# Mutating an antibody Fv against a DUF305 protein

The target was a DUF305 domain-containing protein from Mycobacteriales. The site was a mostly helical surface with a few loop residues, mixing acidic, basic and nonpolar side chains.

Target sequence: MTFLQMMYPHHDQAVEMAELVPTRSQDQQVIDLAAGIKAAQQPEMTQIQSLLASAGKPDPADGTMNHDMPGMMSPEQMSSLGAMSGPEFDKMWLQMMIDHHRGAVEMAQTEIASGTNPQAKQMAETIVATQQQEIAQMETLLGQK

Starting Fv: VH: QVQLQESGPGLVKPSETLSLTCTVSGFSLAILDVHWVRQAPGKGLEWLGVINPNGFTKYNTPFTSRLTISVDTSKNQFSLKLSSVTAADTAVYYCARLLFGSVDHWGQGTLVTVSS VL: EIVLTQSPDFQSVTPKEKVTITCRASQSVGYDLHWYQQKPDQSPKLLIKHASLSVSGIPSRFSGSGSGTDFTLTINSLEAEDAATYYCQQSKSLQWTFGQGTKLEIK

Computed backbone of the complex, before any changes:
Amino acid sequence: MTFLQMMYPHHDQAVEMAELVPTRSQDQQVIDLAAGIKAAQQPEMTQIQSLLASAGKPDPADGTMNHDMPGMMSPEQMSSLGAMSGPEFDKMWLQMMIDHHRGAVEMAQTEIASGTNPQAKQMAETIVATQQQEIAQMETLLGQK
Amino acid sequence: QVQLQESGPGLVKPSETLSLTCTVSGFSLAILDVHWVRQAPGKGLEWLGVINPNGFTKYNTPFTSRLTISVDTSKNQFSLKLSSVTAADTAVYYCARLLFGSVDHWGQGTLVTVSS
Amino acid sequence: EIVLTQSPDFQSVTPKEKVTITCRASQSVGYDLHWYQQKPDQSPKLLIKHASLSVSGIPSRFSGSGSGTDFTLTINSLEAEDAATYYCQQSKSLQWTFGQGTKLEIK
Repeated sequence: MTFLQMMYPHHDQAVEMAELVPTRSQDQQVIDLAAGIKAAQQPEMTQIQSLLASAGKPDPADGTMNHDMPGMMSPEQMSSLGAMSGPEFDKMWLQMMIDHHRGAVEMAQTEIASGTNPQAKQMAETIVATQQQEIAQMETLLGQK
Repeated sequence: QVQLQESGPGLVKPSETLSLTCTVSGFSLAILDVHWVRQAPGKGLEWLGVINPNGFTKYNTPFTSRLTISVDTSKNQFSLKLSSVTAADTAVYYCARLLFGSVDHWGQGTLVTVSS
Repeated sequence: EIVLTQSPDFQSVTPKEKVTITCRASQSVGYDLHWYQQKPDQSPKLLIKHASLSVSGIPSRFSGSGSGTDFTLTINSLEAEDAATYYCQQSKSLQWTFGQGTKLEIK
């Protein structure tokens, strides 16, 4: 349950970062990648809510964001990103999202290794596979900057 | 506490320019997208446009020739100007905060009546 | 332009009843579909974001489902205070659109 409780706000921040892109970027590759990340993470957030509810846990949407998780952005980092636009925004966004994804992979790998809930472990396996692919895409785009 | 508050004249004559201000408090402007939405009496919601604190704007297509949305970050204010108004522009005008992809706050709305 | 069509336009409902409202998009919006409640002379209030995600402070009787073109808002045991007009809105495009609204009244 700890993995699900941590991963929900972690995913929520990725969606929040992706929602900054349409009004700050003019790079269609960054725009499309952000949309893809959002599309992959939103269904997982719904699954997390359902699994936590089935276990009698509080709705994670009612909790506060925990900034101690690996790869999470601070409020200051999010404000600095939001103040950028164009190529400067794209470069910072890619770096921050790579770091964020690496944190998610770290948490998911811990769940795979030592977790006991089969559904949480299956989600963790999917997260590792999907987000490692997205990291590779982001590293390619960042290298072109 | 997060607050958005619309202000402006309640009555505007046909062919003149409607001007509104949305004053924002209780959060950082750097991550804020402000949307303007209106609602004619007894009708549904109609999106007008969006602005971010860096000055990026997008307007709803029918309004591109008449609408200007602007920001003054030193005053935490967003402004809307709609030129050449007619009776069809009579509506309650809302500003709405988009914060990290969700609209979580709407202003209270201000009624603007276009009448001779 | 992405057109959102809600059904029904109007429904008279009884307290404790389960109520469903649908929203159909003219083209796929993925999960970028949000639901609002608006009571007379009030601003809209966000109920459900991104098709199915909970909003802090909203009663658990409200839930959303769907993706792509077909979406549903469910009120699972209606309360008298839920009499209002409900709107769907898509944010897939920067050019937002709203559904025409669904008015719920208490019998």

All structures and binding outcomes here were computed rather than measured. Numbering runs sequentially along each chain shown. Antibody residues are marked heavy or light, and the rest belong to the target. Each candidate was built on, and compared with, the best design so far, called the parent.

## 1. Heavy Phe56→Asn + light Lys49→Gln

Within the binder, this change sharply decreased predicted affinity. In the parent, heavy Phe56 rested against Thr23, while light Lys49, in the framework, only grazed Asp12. The candidate could not be placed reliably on the target, so there were no new contacts to explain the loss. The starting design stayed the parent.

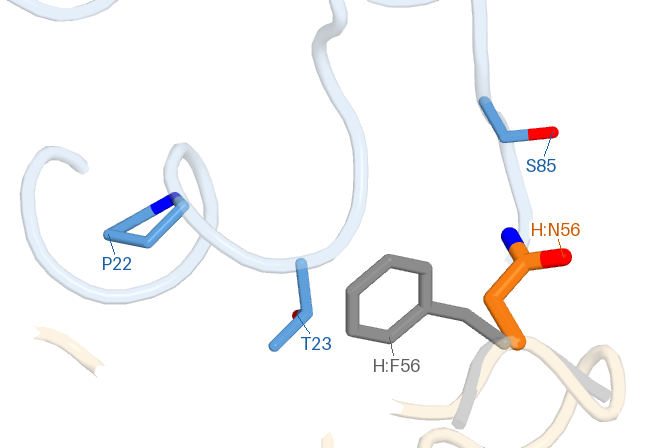
Heavy Phe56→Asn near Pro22, Thr23 and Ser85, with the old side chain gray, the new one orange and target residues blue. In every panel, a dashed line is a polar contact in that particular model; the text counts only contacts that most of the models share.

## 2. Heavy Asn54→Thr + light Leu94→Asp

When it came to this pair, modelled binding got far worse. Heavy Asn54 in CDR-H2 had hydrogen-bonded to the Met84 backbone, and light Leu94 in CDR-L3 had lain against Pro22. A carboxylate would plausibly suit that nonpolar ring poorly, but no trustworthy pose emerged to check the idea. Neither mutation was kept.

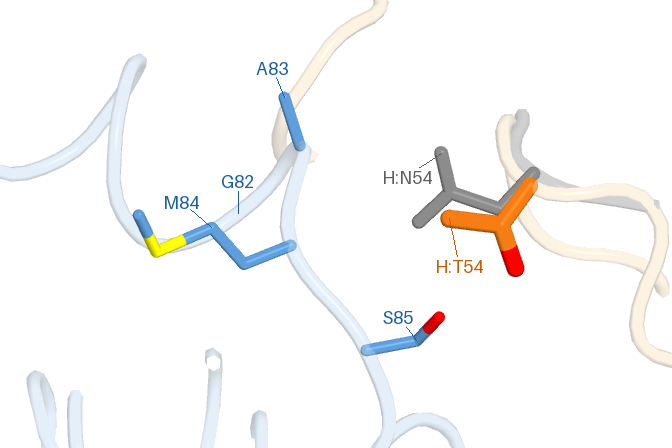
Heavy Asn54→Thr beside Gly82, Ala83, Met84 and Ser85.

## 3. Light Tyr31→His + light Ser54→Thr

The model said these mutations weakened the interface, and both were dropped. In CDR-L1, light His31 met Pro43 as the tyrosine had, and in CDR-L2, light Thr54 kept the hydrogen bonds to Gln49 and Asp59. With the same partners throughout, the contacts did not explain the decline.

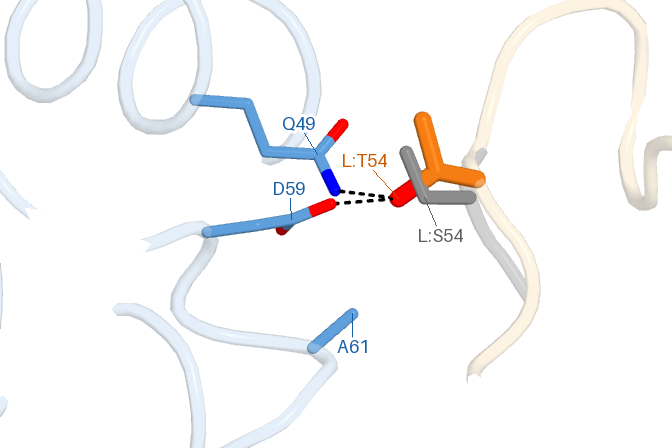
Light Ser54→Thr with Gln49, Asp59 and Ala61.

## 4. Heavy Phe100→Pro + light Leu53→Val

Against the target, this variant was predicted to perform better than the parent, and it took over that role. Heavy Phe100 in CDR-H3 had touched Glu16, Leu20 and Met78, whereas the proline sat against Glu16 and Glu19. In CDR-L2, light Val53 kept the leucine's contact with Met45 but not with Thr46.

Elsewhere, heavy Leu99 reached Glu19, and Asp12 gained a hydrogen bond from heavy Ser102 and a salt bridge from light Lys49. Light Asp32 no longer sat close to the like-charged Glu19, while heavy Asp33 lost its packing against Thr23. The compact, rigid proline may have let its neighbours settle closer, though neither mutation was tested alone.

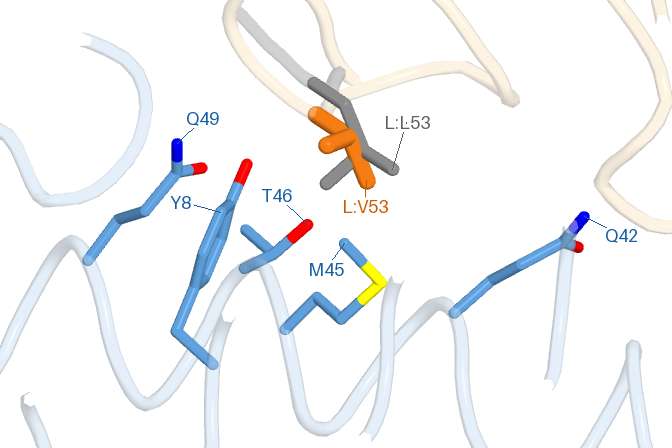
Light Leu53→Val among Tyr8, Gln42, Met45, Thr46 and Gln49.

## 5. Heavy Ser102→Gly + light Asp32→Leu

With these mutations in, the Fv was expected to bind far less readily, so the parent stood. Heavy Gly102 had no hydroxyl to offer Asp12 and made no lasting contact. Light Leu32 in CDR-L1 still touched Lys38 but could not form the aspartate's salt bridge, and heavy Leu99 left Glu19. New contacts from the heavy Ile31 backbone to Arg24 and from heavy Asp33 to Thr23 apparently could not compensate.

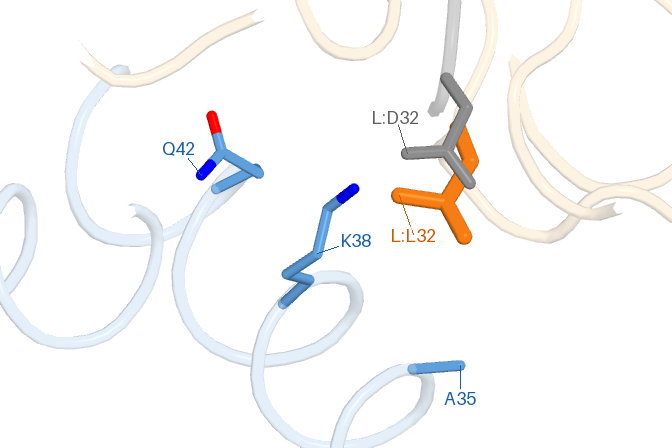
Light Asp32→Leu beside Ala35, Lys38 and Gln42.

## 6. Light Asp32→Arg + light Ser56→Gly

This change greatly decreased computed affinity and was discarded. Light Arg32 leaned on Ala35, but put a positive charge beside Lys38, probably turning attraction into repulsion. In CDR-L2, light Gly56 lost the serine's hydrogen bond to the Ala61 backbone. Heavy Leu99 and heavy Pro100 also gave up packing against Glu19 and Glu16, respectively, and light Ser54 lost its bond to Gln49.

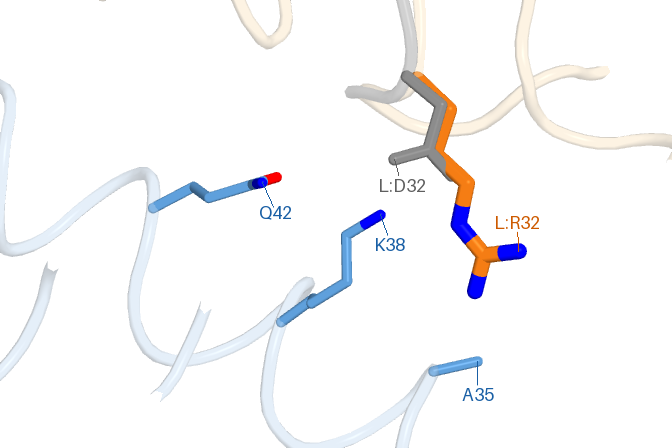
Light Asp32→Arg with Ala35, Lys38 and Gln42.

## 7. Light Val55→Ala + light Ser56→Met

As for these CDR-L2 neighbours, predicted binding got worse, and neither was kept. Light residue 55 hardly reached Ala61 in either form. Light Met56 only skimmed Ala61 and Asp62, without the serine's bond to the target backbone. The bonds from heavy Ser102 to Asp12 and light Ser54 to Gln49 went too, making lost hydrogen bonding a likely cost.

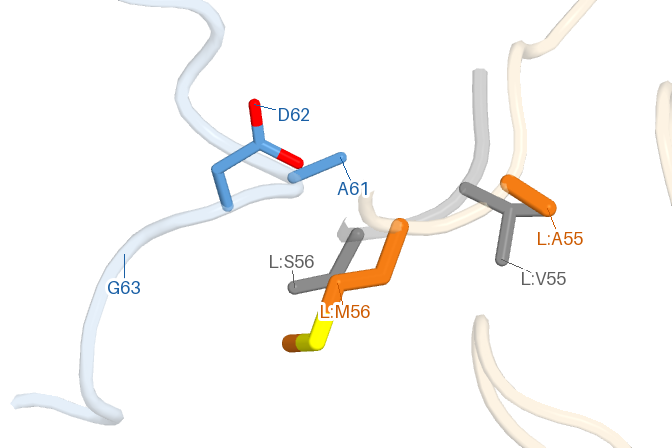
Light Val55→Ala + light Ser56→Met near Ala61, Asp62 and Gly63.

## 8. Heavy Ala30→Gln + heavy Ile31→Gln

According to the model, this CDR-H1 pair weakened the interface. Heavy Gln31 packed against Ser79 and hydrogen-bonded to it, where the isoleucine had been only marginally involved. However, heavy Gln30 lost the alanine's fit against Ala83, and heavy Ser102 let go of Asp12. Those losses seemingly outweighed the gain, and the parent stayed.

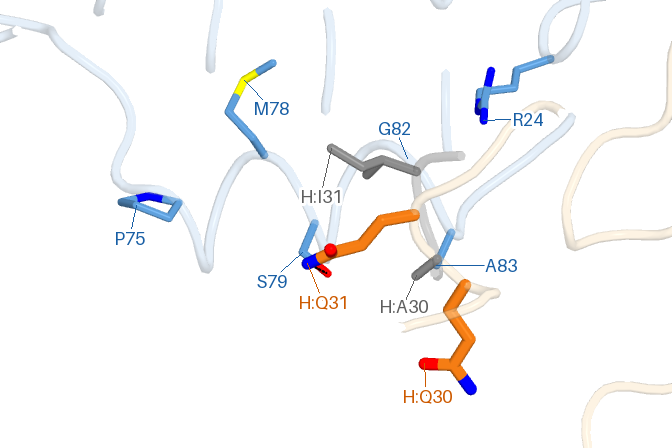
Heavy Ala30→Gln + heavy Ile31→Gln with Arg24, Met78, Ser79, Gly82 and Ala83.

## 9. Heavy Ser28→Asp + heavy Gly101→Asn

This variant performed worse than the parent in the prediction and was set aside. Heavy Asp28 in CDR-H1 preserved the serine's hydrogen bond to Ser79. In CDR-H3, heavy Asn101 added packing and a hydrogen bond at Glu16, which the glycine had merely brushed. Meanwhile, heavy Leu99 lost Glu19 and heavy Ser102 lost Asp12, so accommodating the asparagine may have disturbed the loop.

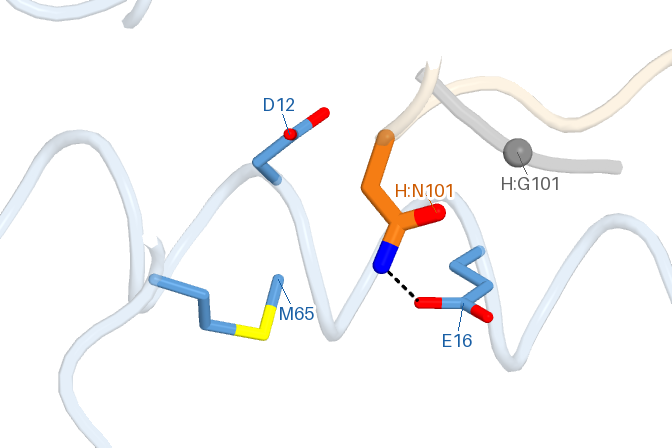
Heavy Gly101→Asn near Asp12, Glu16 and Met65.

## 10. Heavy Ala30→Leu + heavy Asp33→Tyr

Carrying these CDR-H1 mutations, the Fv was predicted to bind much less readily. Heavy Ala30 had sat against Ala83, while heavy Asp33 had hydrogen-bonded to Thr23 and formed a salt bridge with Arg24. Lost charge pairing and added bulk were both plausible causes, but the candidate gave no dependable pose to inspect. It was not carried forward.

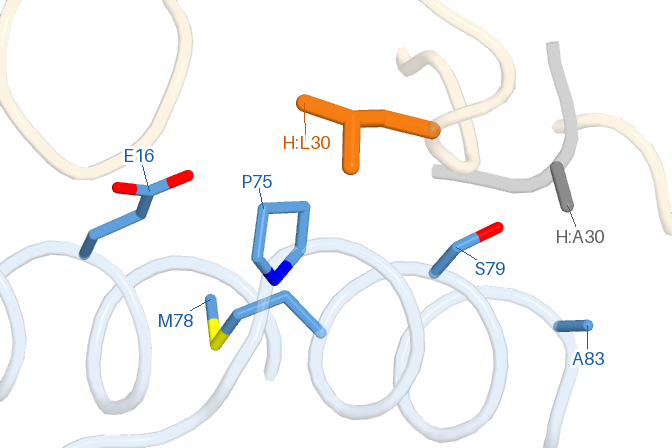
Heavy Ala30→Leu laid onto the parent's pose, with Glu16, Pro75, Met78, Ser79 and Ala83.

## 11. Heavy Phe56→His + light Ser52→Gly

These substitutions decreased modelled affinity, leaving the parent in place. In CDR-H2, heavy His56 made only glancing contact with Thr23 and Ser85. In CDR-L2, light Gly52 still hydrogen-bonded to Thr46, now through its backbone, and light Tyr31 picked up Gln42. Losing the phenylalanine's packing against Thr23 was a reasonable suspect, though the glycine may also have loosened its loop.

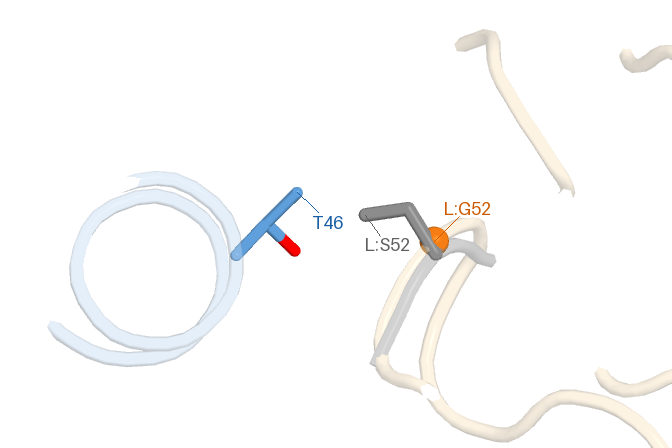
Light Ser52→Gly beside Thr46.

## 12. Heavy Asn52→Thr + light Val53→Leu

When it came to this pair, computed binding got better, and the candidate became the parent. In CDR-H2, heavy Thr52 exchanged the asparagine's hydrogen bond to the Thr23 backbone for packing against Arg24, and heavy Asp33 lost its own bond to Thr23. The restored light Leu53 again covered both Met45 and Thr46, while the light Ser52 backbone gained a bond to Gln49.

Better packing may have repaid the lost hydrogen bonds. Light position 53 had now changed in opposite directions in two improved candidates, so neither leucine nor valine could be declared the better residue.

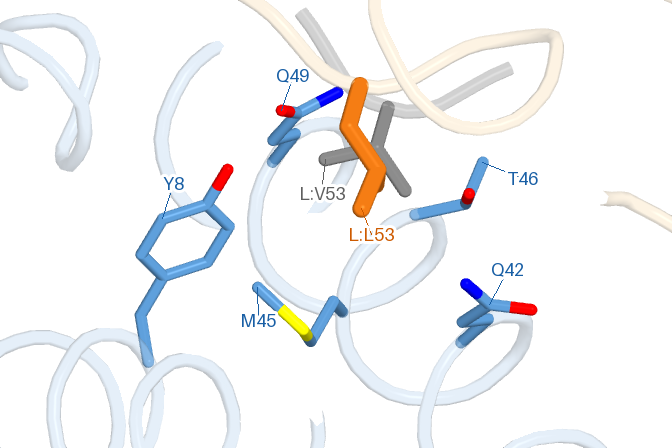
Light Val53→Leu among Tyr8, Gln42, Met45, Thr46 and Gln49.

## 13. Heavy Leu99→Met + light Ser52→Ala

The model said these mutations left the interface about as strong, and the parent was retained. Heavy Met99 only brushed Glu16 instead of resting on Glu19 like the leucine, and heavy Pro100 lost its packing against Glu16. Light Ala52 gave up the hydrogen bond to Thr46 but kept its backbone bond to Gln49, suggesting that the hydroxyl was dispensable in this parent.

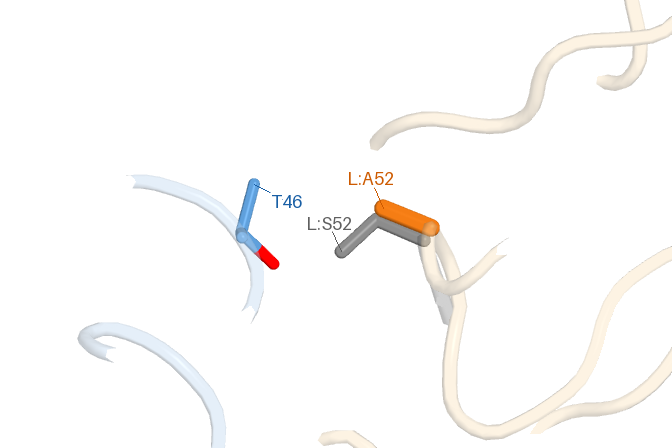
Light Ser52→Ala beside Thr46.

## 14. Heavy Ile31→Gln + heavy Gly101→Ser

Against the target, this variant was predicted to perform on par with the parent, which it did not replace. Heavy Gln31 lay against Ser79, where the isoleucine had made no consistent contact. Heavy Ser101, like the glycine, scarcely reached Glu16. The same glutamine had appeared in candidate 8, hinting that heavy Ala30→Gln caused that decline, although the parents differed.

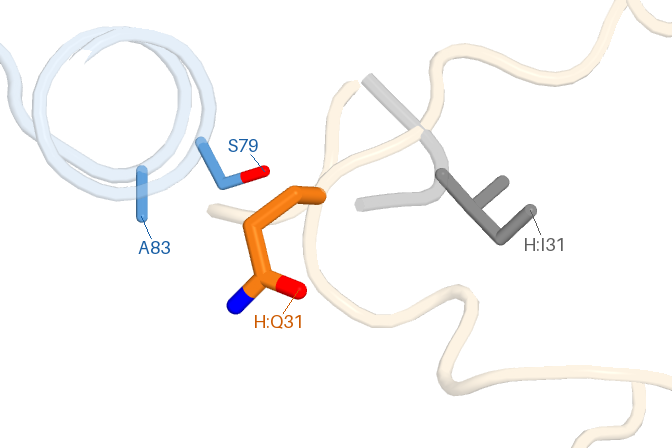
Heavy Ile31→Gln near Ser79 and Ala83.

## The best design and what this target wanted

Candidate 12 was the best overall, with predicted binding far better than the starting design's. Because light position 53 had reverted, its only net mutations were heavy Asn52→Thr + heavy Phe100→Pro.

Final Fv: VH: QVQLQESGPGLVKPSETLSLTCTVSGFSLAILDVHWVRQAPGKGLEWLGVITPNGFTKYNTPFTSRLTISVDTSKNQFSLKLSSVTAADTAVYYCARLLPGSVDHWGQGTLVTVSS VL: EIVLTQSPDFQSVTPKEKVTITCRASQSVGYDLHWYQQKPDQSPKLLIKHASLSVSGIPSRFSGSGSGTDFTLTINSLEAEDAATYYCQQSKSLQWTFGQGTKLEIK

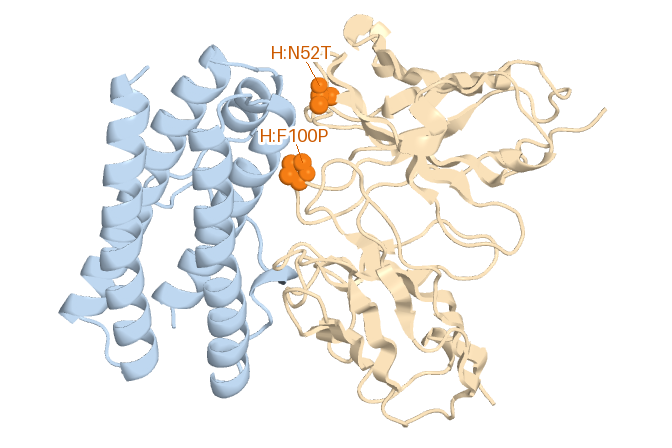
The whole final complex, with the target pale blue, the binder pale orange and side chains that differ from the start as orange spheres.

The predictions favored complementary charges at three places: heavy Asp33 facing Arg24, light Asp32 facing Lys38 despite nearby Glu19, and light Lys49 facing Asp12.

Around those, they favored nonpolar packing, with aromatic heavy Phe56 on Thr23 and light Tyr31 on Pro43, and aliphatic light Leu94 on Pro22 and light Leu53 on Met45 and Thr46. Compact side chains did well together at heavy Thr52, against Arg24, and heavy Pro100, against Glu16.

The favored CDR-L2 was rich in hydrogen-bonding groups. Light His50 bonded to Glu19 and Gln42, light Ser54 to Gln49 and Asp59, and light Ser56 to Asp62. There seemed to be some latitude at light position 52 and heavy positions 31 and 99.

The predictions argued against removing or reversing the paired charges, enlarging heavy Ala30, making heavy Phe56 or light Leu94 polar, and stripping the hydroxyl from light Ser56. Since every candidate carried two mutations, each of these preferences remained an inference. A new hydrogen bond was no guarantee of better predicted binding, so a mutation was best judged by what happened across the whole interface.